# A helical minibinder against Nostoc All9031

The starting design is a 64-residue minibinder that lays two helices against a largely helical surface of the All9031 protein from Nostoc.

Target sequence: MKQNQKLFLTIKRRVDSSEGQLLKYLKTEPFDLGTLPEIVMLTLKQHWSPFAMSADGVDGEQLRQRAIWAIEQLEAQAALIRAVFLEPAVVKTQTIANQGQAQQTNGFSDNGFLPQTSSRNHNSSN

Starting binder: SEFMKELIREAERTARMLIKIGTKLLKKQGGGSDERLERFVSKVRRRLKRFINMLKADEAAQQQ

Modelled complex:
Amino acid sequence: MKQNQKLFLTIKRRVDSSEGQLLKYLKTEPFDLGTLPEIVMLTLKQHWSPFAMSADGVDGEQLRQRAIWAIEQLEAQAALIRAVFLEPAVVKTQTIANQGQAQQTNGFSDNGFLPQTSSRNHNSSN
Amino acid sequence: SEFMKELIREAERTARMLIKIGTKLLKKQGGGSDERLERFVSKVRRRLKRFINMLKADEAAQQQ
Repeated sequence: MKQNQKLFLTIKRRVDSSEGQLLKYLKTEPFDLGTLPEIVMLTLKQHWSPFAMSADGVDGEQLRQRAIWAIEQLEAQAALIRAVFLEPAVVKTQTIANQGQAQQTNGFSDNGFLPQTSSRNHNSSN
Repeated sequence: SEFMKELIREAERTARMLIKIGTKLLKKQGGGSDERLERFVSKVRRRLKRFINMLKADEAAQQQ
């Protein structure tokens, strides 16, 4: 067993770049999701672990299960992004144009609801 | 097996993370966020349950 071997990953980006701003945001540990290295590793596993396992010669049921796991994680993340940013919280659509595009305003499907629920109880501390 | 236990643990962790984010952000938005939050949480829980059930079925087949 290769005990004591470690791999390191170093990422450098300019603070004024979009990638640098993303790293800066994640370093604040938003939502208490974990440290930046933990979130990066989770993201890499969700996107790449089935491919890495396949390249390593893993096949059969374990590879299939990892692939399904990865798909489920990515789809759940996409559902979160849709619910938060694309479904109309708004339904409301506070403007006439939003009313005129009813299907489109919530065209991300079923249902978004209005943004006027009491959102001030967030605890996104950063 | 240990592989399957790890997959379940990872899926449960991610589900909790996504529910935490959705709870904070959808309540912050207001406007019926309770119903959107409930639909989102139900979707996450249903997908998690289906995934775990699939793994348990696979494990049962492996123990023949």

The binder's first helix runs from F3 and L7, near target Q62 and W69, to I21, L25 and L26, which meet a nonpolar patch formed by target F31, L33, L80, A83 and V84. The second helix returns alongside, setting F40 against target L80 and F51 against target W69. All structures and effects on binding described here come from computation, not experiment.

## T to H at position 14

With T to H at position 14, predicted affinity increases. In the first helix, threonine hydrogen-bonds to target Q73; histidine keeps that bond and also reaches Q46 and Q77. Its longer, polar side chain probably suits this glutamine cluster, although the pose also shifts and binder L26 and F40 lose some packing. This variant becomes the current lead.

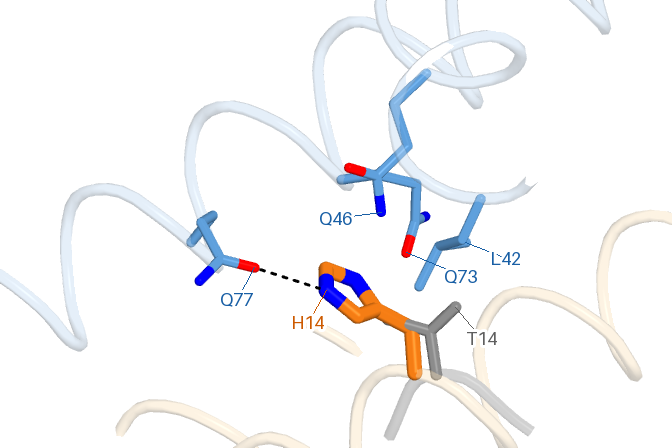
T to H at position 14, with the old side chain gray, the new one orange, and target L42, Q46, Q73 and Q77 blue. Throughout, dashed lines are the polar contacts of just the one model drawn; the text follows the consensus of the predictions, so the two can differ.

## L to M at position 55

Changing L to M at position 55 leaves predicted affinity about the same. Both residues rest against target Q65 and I68 from the second helix, so they seem interchangeable. Leucine stays.

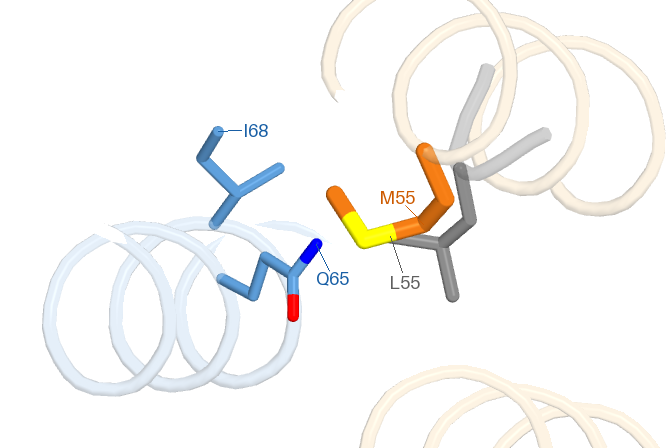
L to M at position 55, beside target Q65 and I68.

## F to L at position 40

F to L at position 40 is predicted to destabilize the complex. Leucine still touches target L80 and A83, but probably fills the space less completely than the aromatic ring. The mutation is dropped.

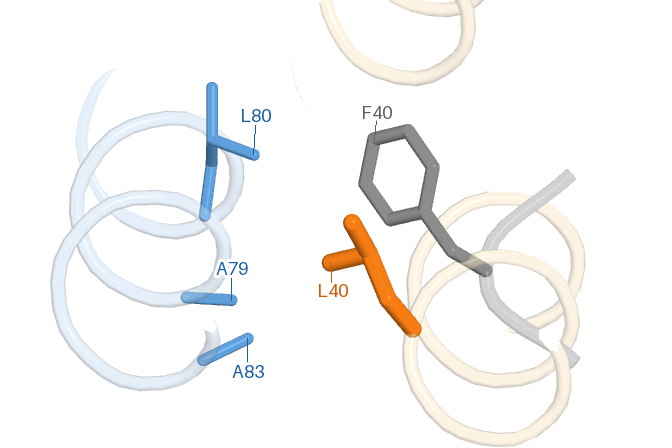
F to L at position 40, with target A79, L80 and A83.

## I to L at position 21

The variant with I to L at position 21 is expected to be a much weaker binder. Isoleucine nestles among target F31, L33 and L80, whereas the leucine variant cannot be placed reliably. Since the two are isomers, branching may matter more here than hydrophobicity alone.

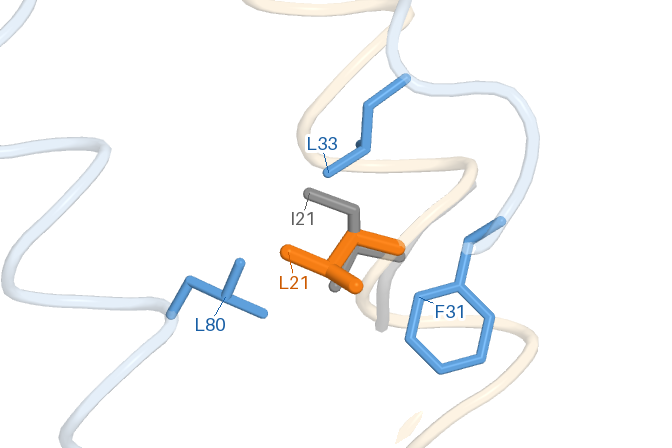
I to L at position 21, among target F31, L33 and L80.

## K to F at position 20

Predicted affinity decreases with K to F at position 20. The first-helix lysine only grazes target F31 and D32, while phenylalanine leans against F31. That added contact does not explain the loss, and lysine is kept.

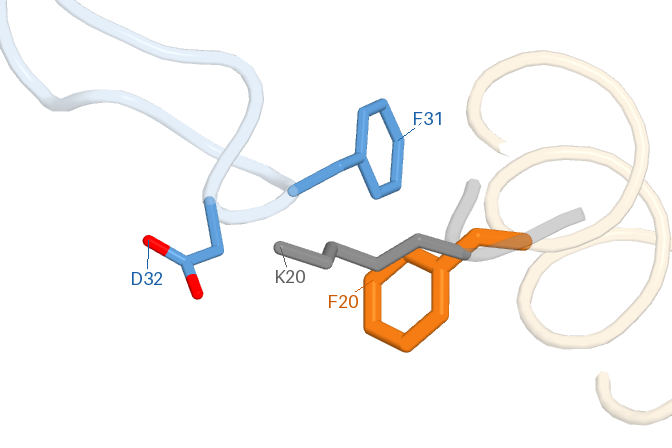
K to F at position 20, near target F31 and D32.

## A to L at position 11

A to L at position 11 has little effect on predicted affinity. Alanine hardly reaches target W69 and Q73 from the first helix; leucine makes contact with Q73. Gains elsewhere, including a salt bridge from binder R39 to target E87, may be offset by lost packing at binder F40 and F51. The current lead stands.

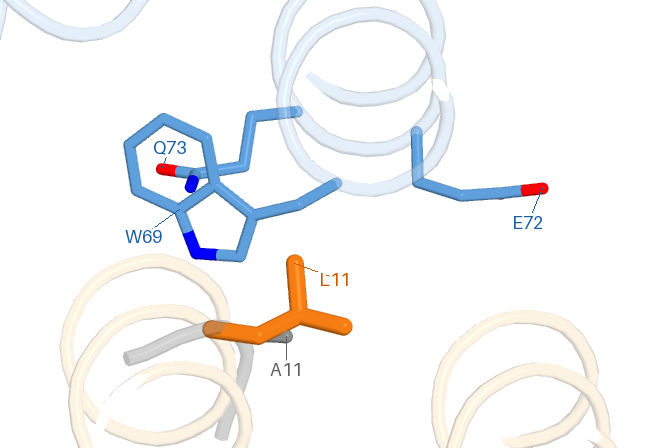
A to L at position 11, with target W69, E72 and Q73.

## F to V at position 40

F to V at position 40 is predicted to destabilize the complex severely. The ring's contacts with target L80 and A83 give way to a model with no dependable binding arrangement. Valine is smaller than leucine and fares worse, suggesting that this site needs bulk.

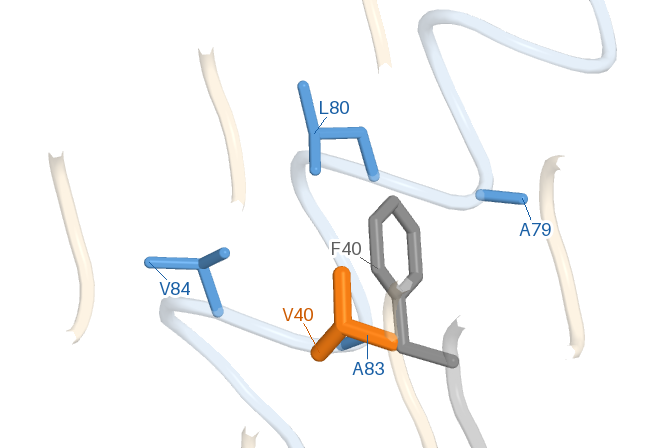
F to V at position 40, facing target A79, L80, A83 and V84.

## D to V at position 58

D to V at position 58 is expected to bind about as well as the current lead. Near the end of the second helix, aspartate forms a salt bridge with target R64 but lies close to the negative E61. Valine simply touches E61, in a shifted pose. Losing both attraction and repulsion may even out, and aspartate remains.

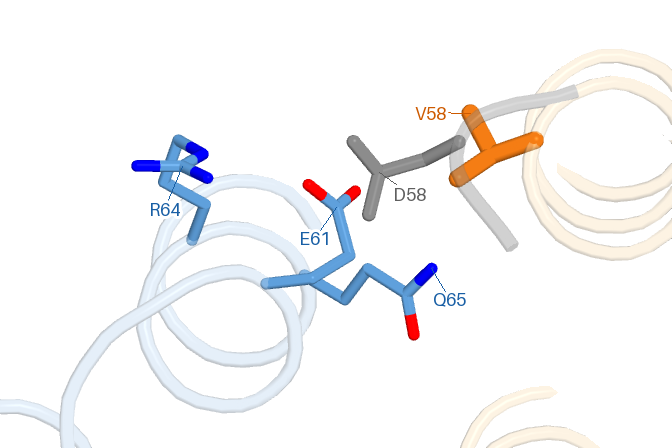
D to V at position 58, near target E61, R64 and Q65.

## K to P at position 24

K to P at position 24 is predicted to stabilize the complex. Proline, like lysine, lies against target F31. Meanwhile, binder K20 gains a hydrogen bond to the backbone of target D32, and binder L26 regains target A83. Proline usually disrupts helices, but here it may bend the end of the first helix into a better fit. The variant becomes the current lead.

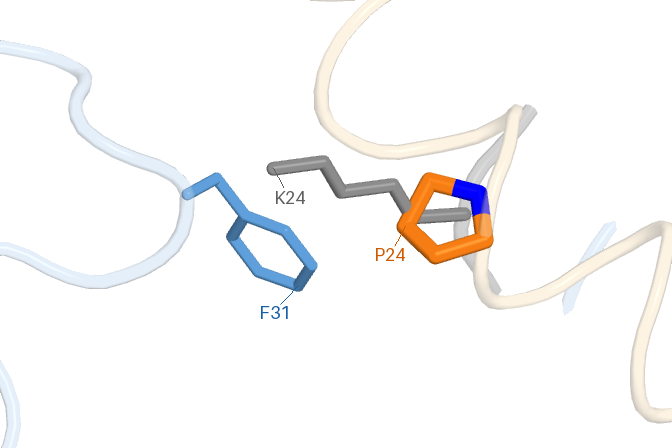
K to P at position 24, next to target F31.

## A to T at position 11

Predicted affinity is essentially unchanged by A to T at position 11. Threonine hydrogen-bonds to target W69, which alanine scarcely touches. Binder R50 gains a salt bridge to target E72, while binder F51 loses contact with it. The position appears tolerant, and alanine is retained.

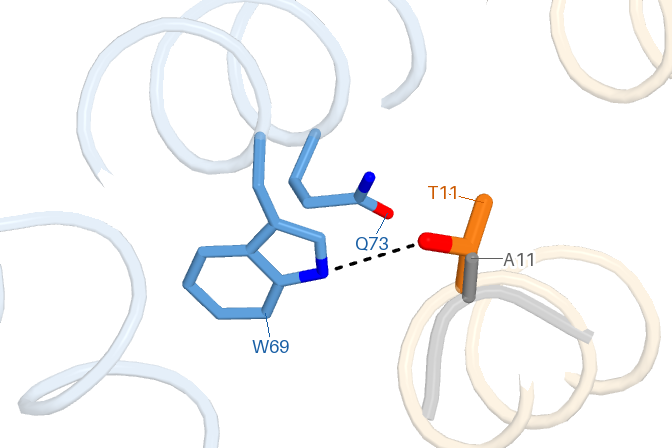
A to T at position 11, with target W69 and Q73, and the old binder superimposed on the new pose.

## E to D at position 59

E to D at position 59 is predicted to be neutral. Shortening this second-helix side chain still leaves a negative charge near target E61, so any repulsion presumably persists. Glutamate stays.

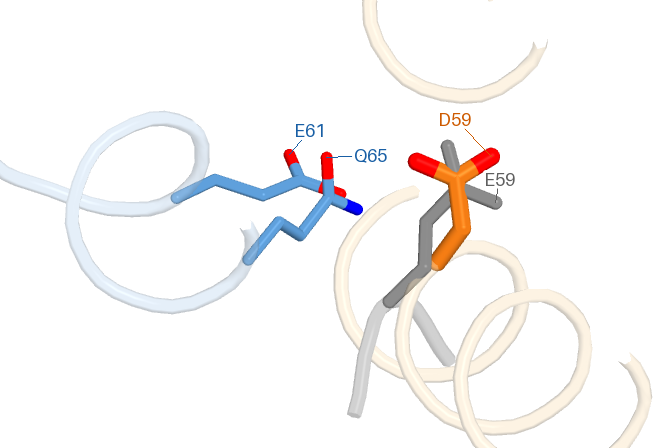
E to D at position 59, near target E61 and Q65.

## L to P at position 26

With L to P at position 26, predicted affinity decreases sharply. Leucine covers target A83 and V84, and the proline variant yields no trustworthy model of the complex. It probably sacrifices that packing, and another proline so near binder P24 may distort the helix.

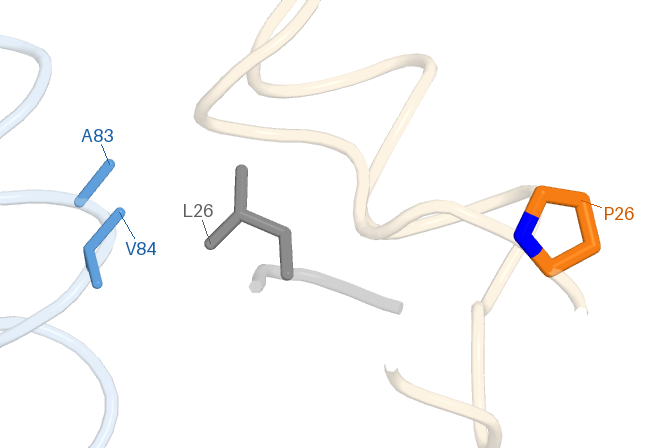
L to P at position 26, with target A83 and V84, and the variant superimposed on the earlier design's pose.

## F to I at position 51

F to I at position 51 is expected to give a weaker binder. Phenylalanine spans target I68, W69 and E72; isoleucine loses I68. The ring's reach seems useful, so it stays.

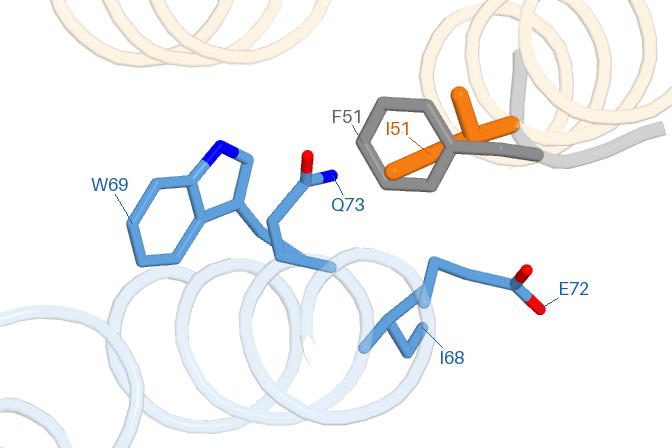
F to I at position 51, facing target I68, W69, E72 and Q73.

## L to W at position 7

L to W at position 7 lowers predicted affinity. Tryptophan keeps leucine's contacts with target Q65, R66 and W69, extends to M53 and Q62, and comes with a backbone hydrogen bond to W69. These additions do not account for the decline; perhaps the rigid ring fits less comfortably than leucine.

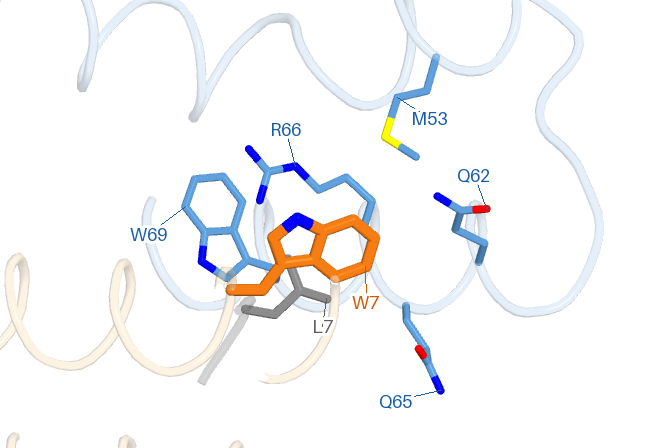
L to W at position 7, among target M53, Q62, Q65, R66 and W69.

## F to T at position 3

The complex is predicted to be destabilized by F to T at position 3. At the start of the first helix, phenylalanine lies against target Q62 and Q65, which threonine only brushes. The smaller residue likely buries too little surface and is not adopted.

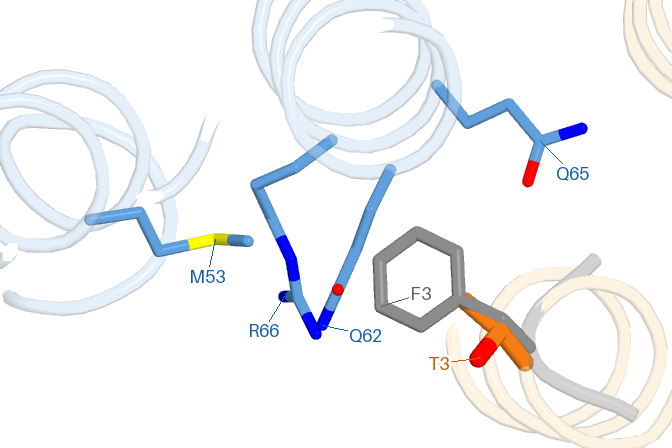
F to T at position 3, with target M53, Q62, Q65 and R66.

## K to Y at position 43

K to Y at position 43 is expected to make a stronger binder. Lysine makes only glancing contact with target E87. Tyrosine settles against target A79, as does binder F40, one turn away on the second helix. The rings plausibly cover a nonpolar spot left exposed by alanine's small side chain. This variant is now the current lead.

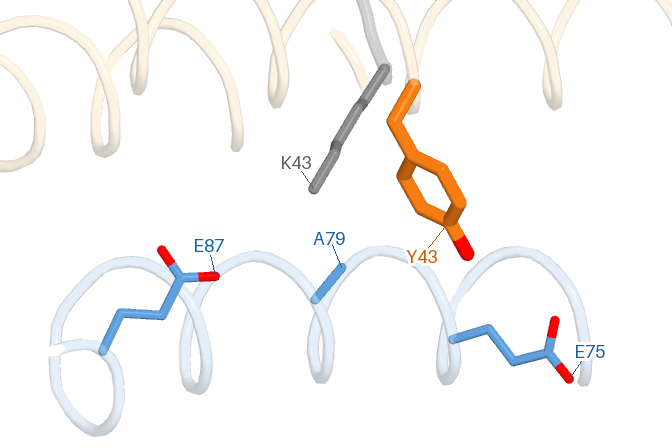
K to Y at position 43, with target E75, A79 and E87.

## L to F at position 18

Predicted affinity decreases with L to F at position 18. Leucine contacts target A76, Q77 and L80; phenylalanine trades L80 for Q73. Binder H14 also loses its hydrogen bonds to Q73 and Q77, suggesting that the ring crowds its neighbor on the first helix. Leucine is kept.

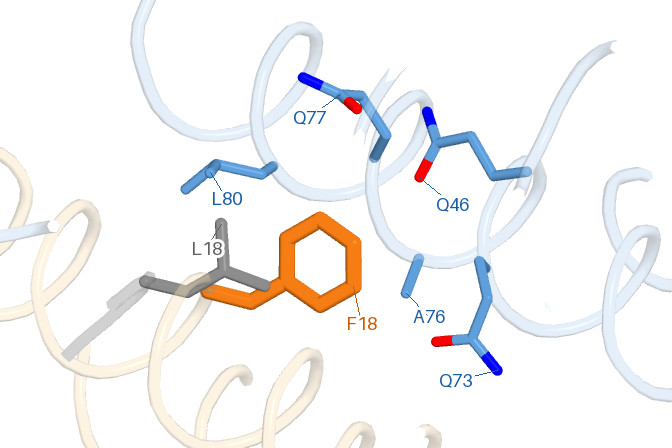
L to F at position 18, among target Q46, Q73, A76, Q77 and L80.

## F to A at position 40

F to A at position 40 is expected to produce a far weaker binder. Phenylalanine covers target A79 and L80, while alanine just skims A83. The pose shifts, and binder L26, Q29 and R36 lose contacts. As with leucine and valine, reduced bulk is the likely cause.

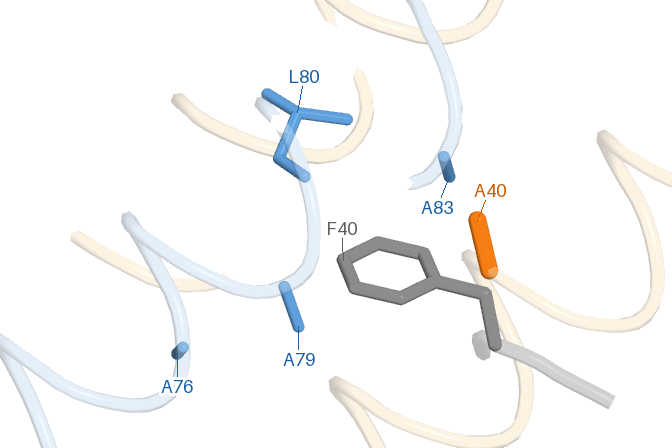
F to A at position 40, facing target A76, A79, L80 and A83.

## L to H at position 7

L to H at position 7 is predicted to destabilize the complex greatly. Histidine retains contact with target Q65, R66 and W69 and adds a hydrogen bond to R66, so the contacts offer no clear explanation. Both rings tried here do worse than leucine, and burying a polar one may carry an extra cost.

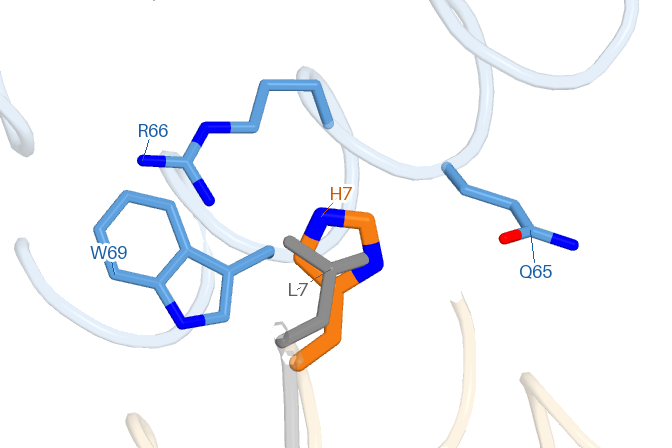
L to H at position 7, with target Q65, R66 and W69.

## The resulting design

The best design combines T to H at position 14, K to P at position 24 and K to Y at position 43. It is expected to be a much stronger binder than the starting design, and its interface is modelled with confidence.

Final binder: SEFMKELIREAERHARMLIKIGTPLLKKQGGGSDERLERFVSYVRRRLKRFINMLKADEAAQQQ

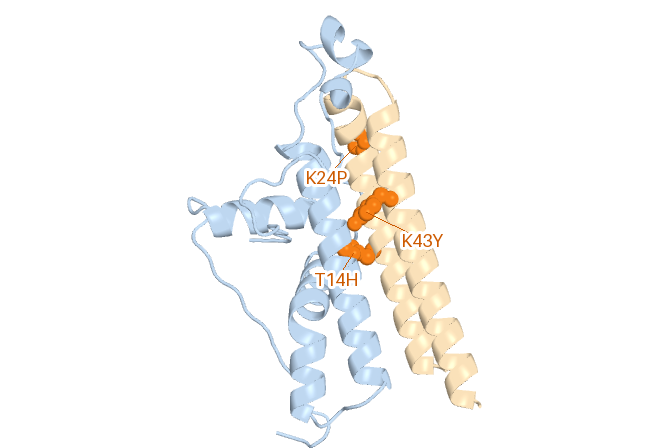
The whole final complex, with the target pale blue, the binder pale orange and the mutated side chains as orange spheres.

## What this target wants from a binder

The predictions favor closely fitted hydrophobic residues: binder I21 among target F31, L33 and L80, binder L26 over target A83 and V84, and leucines at binder positions 7 and 18. They favor aromatic rings at positions 3, 40, 43 and 51, histidine at 14 to hydrogen-bond with the target's glutamines, and proline at 24 beside target F31. Positions 11, 55, 58 and 59 tolerate the substitutions tried.

The models argue against shrinking the binder's F3, F40 or F51, putting rings at 7, 18 or 20, swapping I21 for leucine, or placing proline at 26. Extra contacts alone do not reliably raise predicted affinity; the side chain apparently has to match its site and leave its neighbors' interactions intact.